The target was a type II toxin-antitoxin system VapC family toxin from a Candidatus Woesearchaeota archaeon.

Target sequence: MTLVFDTSLLIEIEKRNKAVIEKLKEYMELYPAAPQITFMNYFEFYDGIQGKQLHNKEKALAFINNFNMINIIKKTGETLSGLKRKYEKLGNIIPLADLMIASQVIENNLILVTLDKDFERIEEMNKIILSI

Starting minibinder: MDPKDELFNLARGGRELIRRDPRRFARRMKRAFRRVLDDADFPLEDDRDELREVEDLIDDVARSRRPGPRLFYFLLFIVAVADFANEVRERLAQ

Every structure and binding effect described here was computed, not measured.

## Mutant 1

We begin with K4Y, A62G and V79L in the binder. Only Val79, on helix 4, had steadily touched the target, at Glu14, Arg16 and Phe63. These mutations probably improved binding, by prediction, and gave the new working design.

Leu79 kept those partners and reached the target's Ile13 and Lys59 too. Its extra length may have filled the site better, though its effect was not isolated.

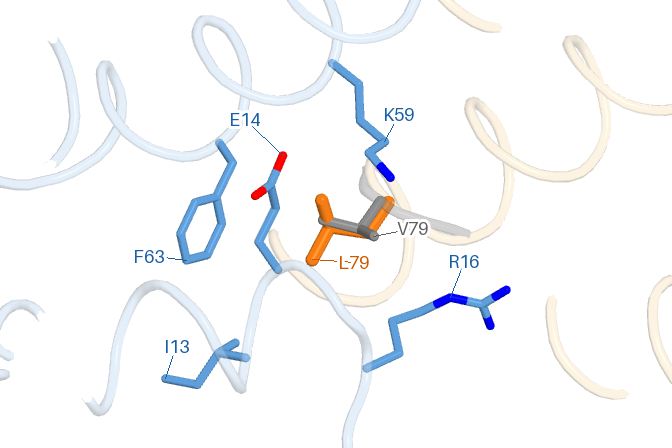
V79L, with the old side chain gray, the new one orange, and target residues Ile13, Glu14, Arg16, Lys59 and Phe63 blue. In every panel, a dashed line is a polar contact in that particular model; the text counts only contacts that most of the models share.

## Mutant 2

On helix 4, Phe74 had grazed target Asn66, Ala80 had grazed target Arg16, and Arg89 had hydrogen-bonded to target His55. F74E, A80K and R89Q: a far worse predicted binder.

The mutant could not be placed reliably, leaving no contacts to interpret. Repulsion between Lys80 and the target's Arg16 was one possibility.

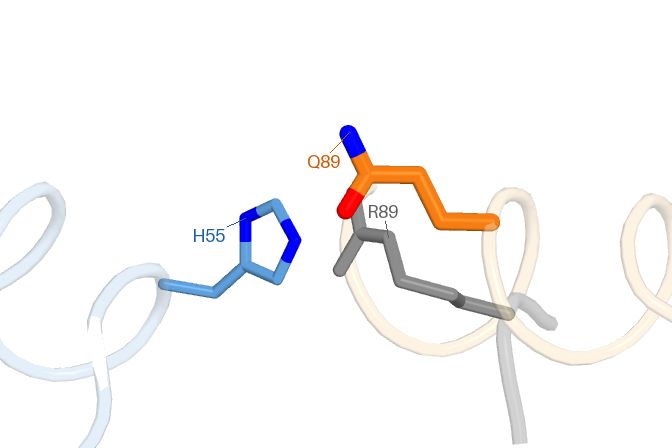
R89Q, superimposed beside target His55.

## Mutant 3

Next came E53D, L71F and A80E. Glu53, on helix 3, had formed a salt bridge with target Arg16, which Ala80 brushed; Leu71, on helix 4, had skimmed target Ala34, Pro35 and Asn66. Relative to the working design, predicted affinity decreased sharply.

Phe71 settled against that patch and Glu80 paired with target Arg16, but the shorter Asp53 lost contact. The new salt bridge may have been a poor substitute for the old.

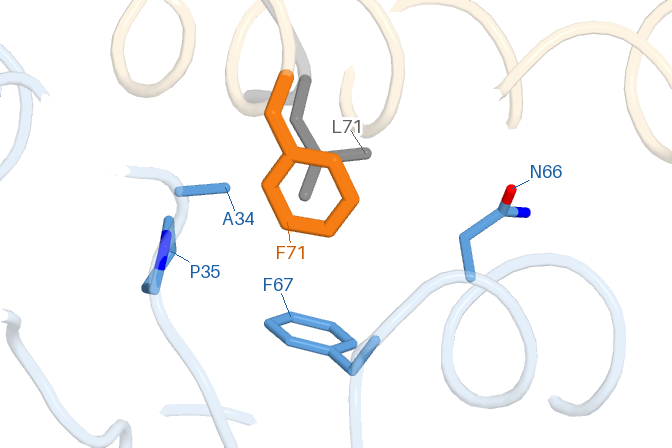
L71F beside target Ala34, Pro35, Asn66 and Phe67.

## Mutant 4

P67Y, P69L and L79W all altered helix 4. Pro67 had lightly touched the target's Pro32 loop, Pro69 had rested on target Met28 and Pro32, and Leu79 had occupied its site by target Ile13 and Phe63. Computed binding came out much weaker than for the working design.

No dependable binding arrangement emerged. Tryptophan may have been too bulky, or the prolines may have shaped the start of the helix.

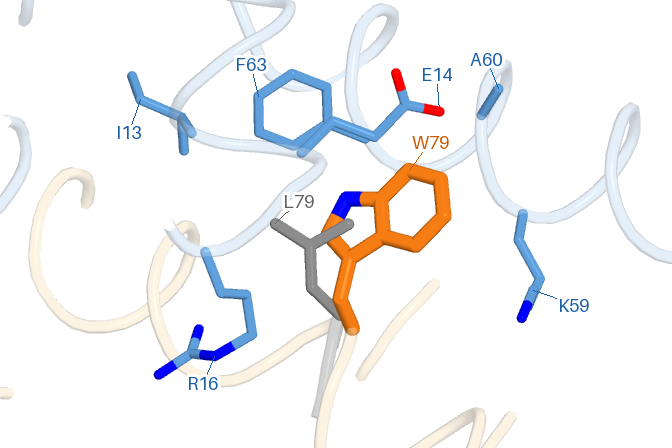
L79W among target Ile13, Glu14, Arg16, Lys59 and Phe63.

## Mutant 5

This mutant combined R15S, L79Y and A82W. Arg15, on helix 1, had lain against target Asn66, while Leu79 and Ala82 shared target Lys59. Judging by the prediction, the trio probably impaired binding severely.

Ser15, Tyr79 and Trp82 hydrogen-bonded to the target's Asn66, Glu14 and His55 backbone, respectively. Yet position 79 lost target Ile13 and Arg16, suggesting that added hydrogen bonds could not offset a poorer fit.

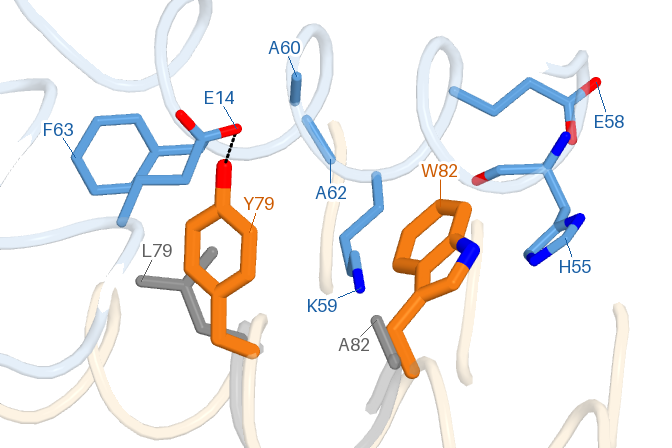
L79Y and A82W near target Glu14, His55, Glu58, Lys59 and Phe63.

## Mutant 6

Phe8 on helix 1 had contacted target Ala62, the binder's loop residue Arg66 had met target Pro32, and Leu75 on helix 4 had nestled against target Phe63, Asn66 and Phe67. F8L, R66H and L75Y: a worse binder, as modelled.

His66 and Tyr75 kept their partners, and the tyrosine added a hydrogen bond to the target's Asn66 backbone. Binder residues Leu8 and Arg12 both came away from target Ala62, which may have contributed.

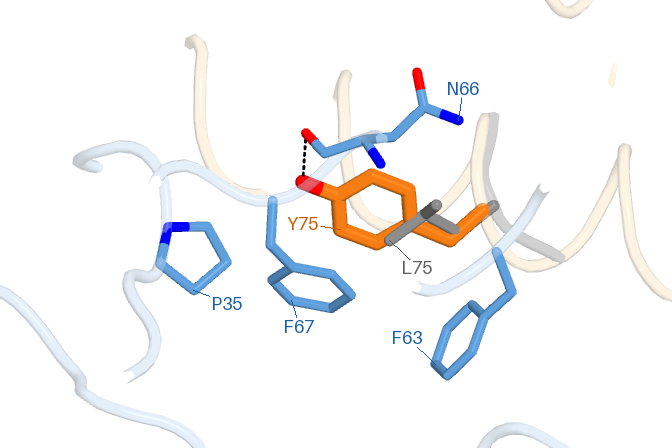
L75Y with target Pro35, Phe63, Asn66 and Phe67.

## Mutant 7

F8L returned alongside R15K and Y73Q. The old residues had touched the target's Ala62, Asn66 and Lys25, respectively. Against the working design, expected affinity decreased greatly.

Leu8 again made no lasting contact, and Lys15 and Gln73 made only faint ones. On helix 4, glutamine perhaps lacked the broad face that tyrosine had offered the target lysine's hydrocarbon stem.

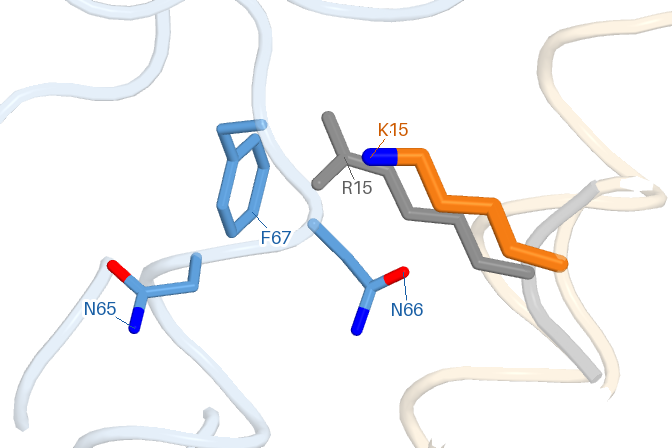
R15K beside target Asn65, Asn66 and Phe67.

## Mutant 8

L79N and A80P changed two neighbors: Leu79 had spanned the target from Ile13 to Phe63, and Ala80 had just reached target Arg16. Predicted binding came out far weaker than for the working design.

Pro80 leaned on that arginine, but Asn79 retained only target Lys59. A small polar group likely filled leucine's site poorly, and proline, lacking a backbone hydrogen-bond donor, may have distorted the helix.

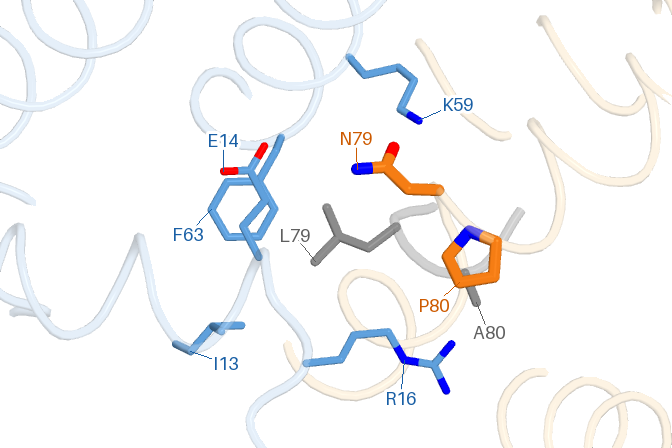
L79N and A80P among target Ile13, Glu14, Arg16, Lys59 and Phe63.

## Mutant 9

R15Q, E53I and D83A removed three charges. Arg15 had touched target Asn66; Glu53 and helix 4's Asp83 had formed salt bridges with target Arg16, and Asp83 another with target Lys59. On the computed evidence, the mutations probably impaired binding heavily.

Gln15 hydrogen-bonded to target Asn66, but those salt bridges vanished. Depriving the target's positive charges of their partners was the likeliest cost.

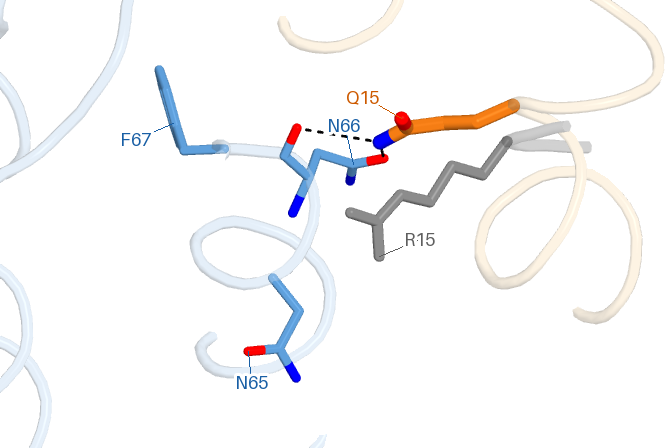
R15Q near target Asn65, Asn66 and Phe67.

## Mutant 10

The binder's Arg15 had met target Asn66, Leu75 the patch around target Phe63 and Phe67, and Arg89 target His55. R15H, L75I and R89Y: a worse binder in the prediction.

Ile75 kept leucine's partners and His15 hydrogen-bonded to target Asn66, but Tyr89 left the interface and helix 1 lost its hold on target Ala62. Either loss could have mattered, as could isoleucine's lower helix preference.

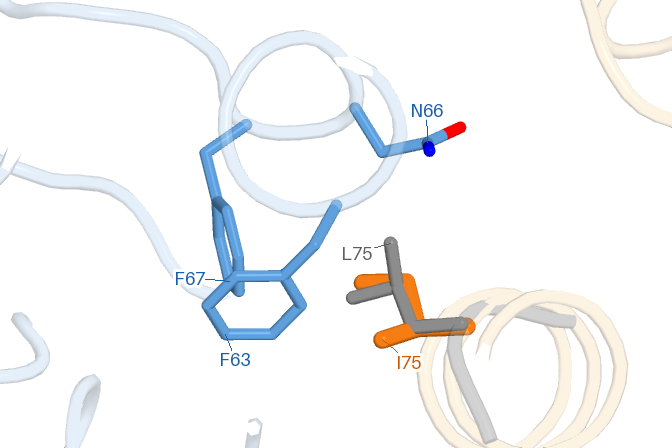
L75I against target Phe63, Asn66 and Phe67.

## Mutant 11

L44P lay in a binder loop and F77L on helix 4; neither old residue had consistently touched the target. Compared with the working design, predicted affinity increased, and both mutations were carried forward.

The new residues also stayed off the target, but binder Leu71, Ile78 and Asn86 now rested against target Pro35, Ala62 and His55, respectively. Helix 4 may have seated differently, though no direct contact explained the gain.

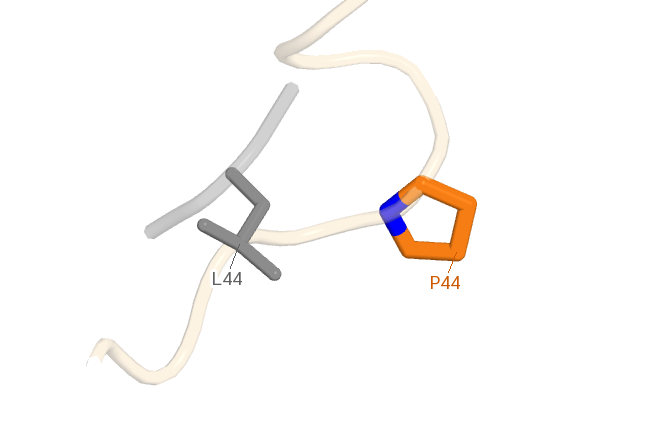
L44P, with no target residue near enough to draw.

## Mutant 12

L76V and D83N followed on helix 4. Leu76 had touched target Ile21, and Asp83 had bridged target Arg16 and Lys59. Modelled binding came out much weaker than for the updated working design.

Val76 still reached its partner, whereas Asn83 formed neither salt bridge. Asparagine resembles aspartate in size, so this result, with the earlier D83A mutant, pointed toward a need for negative charge.

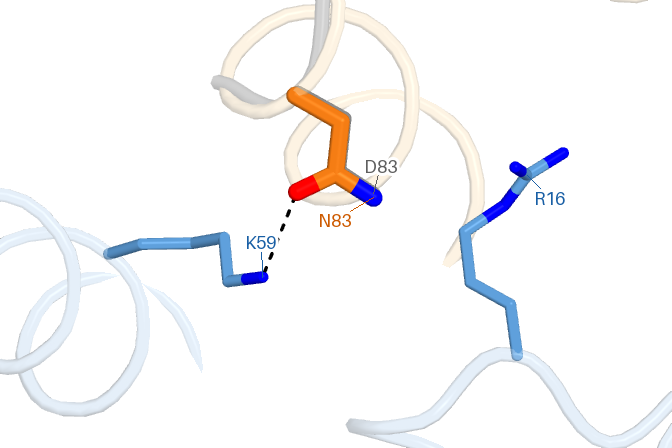
D83N beside target Arg16 and Lys59.

## Mutant 13

Then came F72M and N86D. Phe72, on helix 4, had sat among the target's Phe5, Ile13, Ile21, Leu24 and Lys25, while Asn86 touched target His55. The pair probably impaired binding, according to the prediction.

Met72 gained target Met28 but lost Ile21 and Lys25, and Asp86 only grazed the histidine. Flexible methionine may have filled this largely hydrophobic site less well than a rigid ring.

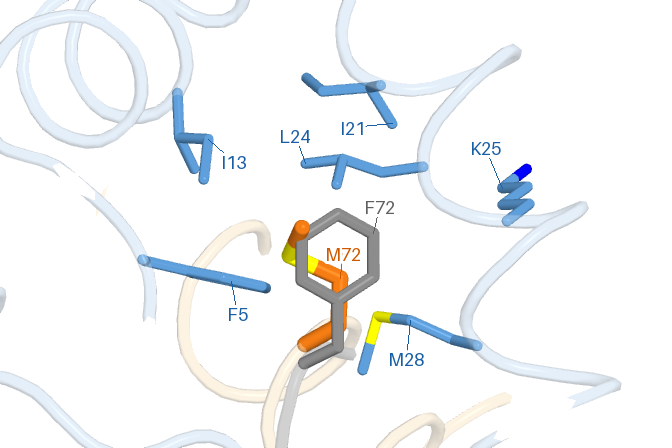
F72M among target Phe5, Ile13, Ile21, Leu24, Lys25 and Met28.

## Mutant 14

On helix 1, Arg15 had hydrogen-bonded to the backbone of target Asn66, while Arg20 had no regular target partner. R15E and R20A: a worse predicted binder.

Glu15 scarcely reached the target, and binder Arg12 slipped from target Ala62. Glutamate's side chain cannot donate arginine's hydrogen bond, but the charge reversal or an indirect effect of Ala20 could equally have mattered.

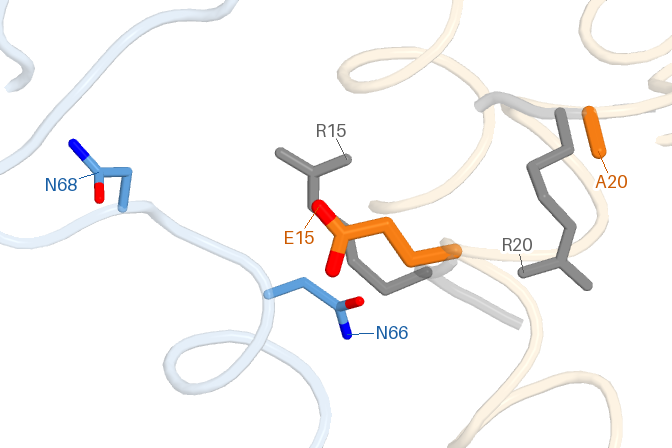
R15E and R20A with target Asn66 and Asn68.

## Mutant 15

D2E and D41G changed loop residues without stable target contacts, and F74L replaced a ring that had rested on target Asn66. With the working design as reference, computed affinity increased, so all three were kept.

Leu74 only brushed that asparagine, while binder Arg15 rearranged its hydrogen bonding there and reached target Asn68 and the Phe67 backbone. The smaller leucine perhaps made room, although the loop mutations may have contributed.

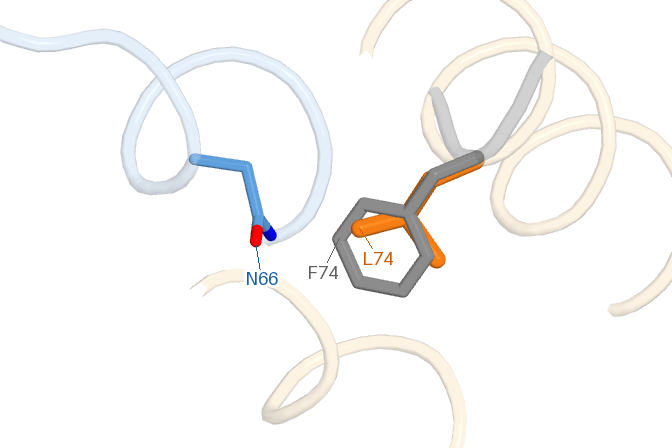
F74L beside target Asn66.

## Mutant 16

R15L and A82G came next. Arg15 had engaged target Asn66 through Asn68, and Ala82 had touched target Lys59 and made a backbone hydrogen bond to target His55. Predicted binding came out about equal to the working design, which was retained.

Gly82 kept the backbone bond, but Leu15 merely skimmed target Asn66. Arginine's contacts were perhaps less important than they looked.

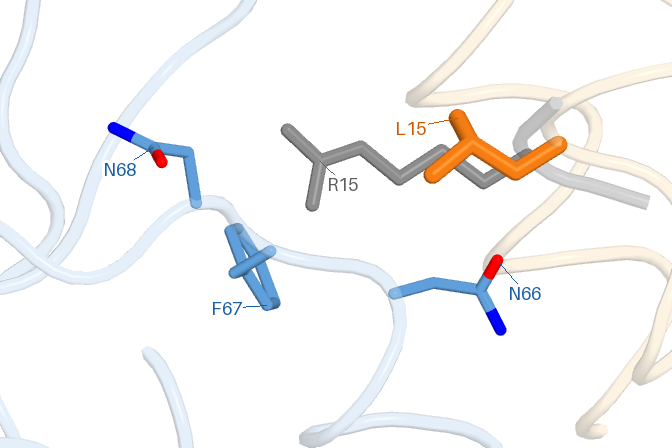
R15L near target Asn66, Phe67 and Asn68.

## Mutant 17

E6R on helix 1 and E87L on helix 4 replaced glutamates with no persistent target contact. As modelled, they probably made no difference to binding, and they were not kept.

Neither replacement engaged the target, consistent with tolerant positions outside the interface.

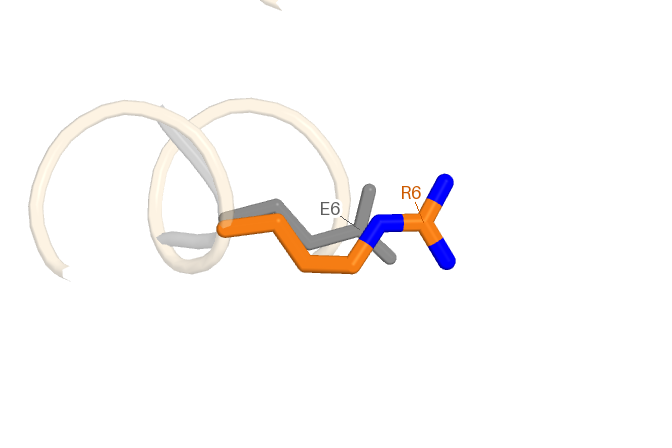
E6R, with no target residue within drawing range.

## Mutant 18

On helix 1, Leu7 had no lasting target contact, while Arg15 lay along target Asn66 through Asn68. L7F and R15L: a far worse binder, by computation.

Leu15 again hardly touched the target, and Phe7 stayed off it. Binder Phe72 lost target Phe5 and Met28, and Tyr73 lost target Lys25. Since R15L had been tolerated alongside A82G, the bulkier Phe7 may have disturbed the binder's own packing.

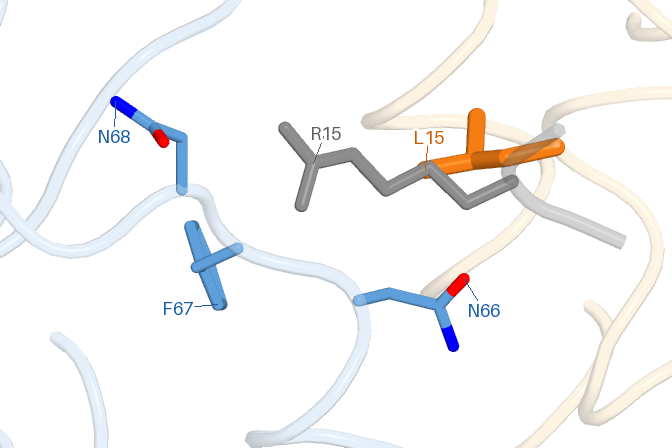
R15L alongside target Asn66, Phe67 and Asn68.

## What the predictions favored

The best design was mutant 15, predicted to bind far better than the start. It carried D2E, K4Y, D41G, L44P, A62G, F74L, F77L and V79L.

Final sequence: MEPYDELFNLARGGRELIRRDPRRFARRMKRAFRRVLDDAGFPPEDDRDELREVEDLIDDVGRSRRPGPRLFYLLLLILAVADFANEVRERLAQ

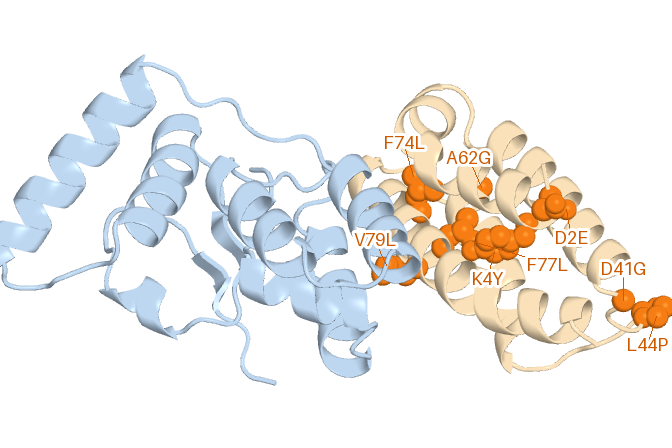
The final complex, with the target pale blue, the binder pale orange, and side chains differing from the start as orange spheres.

Because mutations came in groups, preferences at single positions remained inferences. Helix 4 carried most of the modelled interface. The predictions favored aromatic Phe72 in the target's hydrophobic site around Ile13 and Leu24, Leu75 against target Phe63 and Phe67, and Leu79 reaching target Ile13 and Phe63. They also favored acidic Glu53 and Asp83 opposite target Arg16, with Asp83 pairing with target Lys59 as well.

At the edges, the best design kept Pro69 on target Pro32, Tyr73 on target Lys25, and Phe8 and Arg12 on target Ala62, while Arg15 appeared replaceable in one setting. The predictions disfavored designs with large aromatic or small polar residues at binder position 79, proline in the middle of helix 4, or missing salt bridges at 53 and 83, even when new contacts formed elsewhere.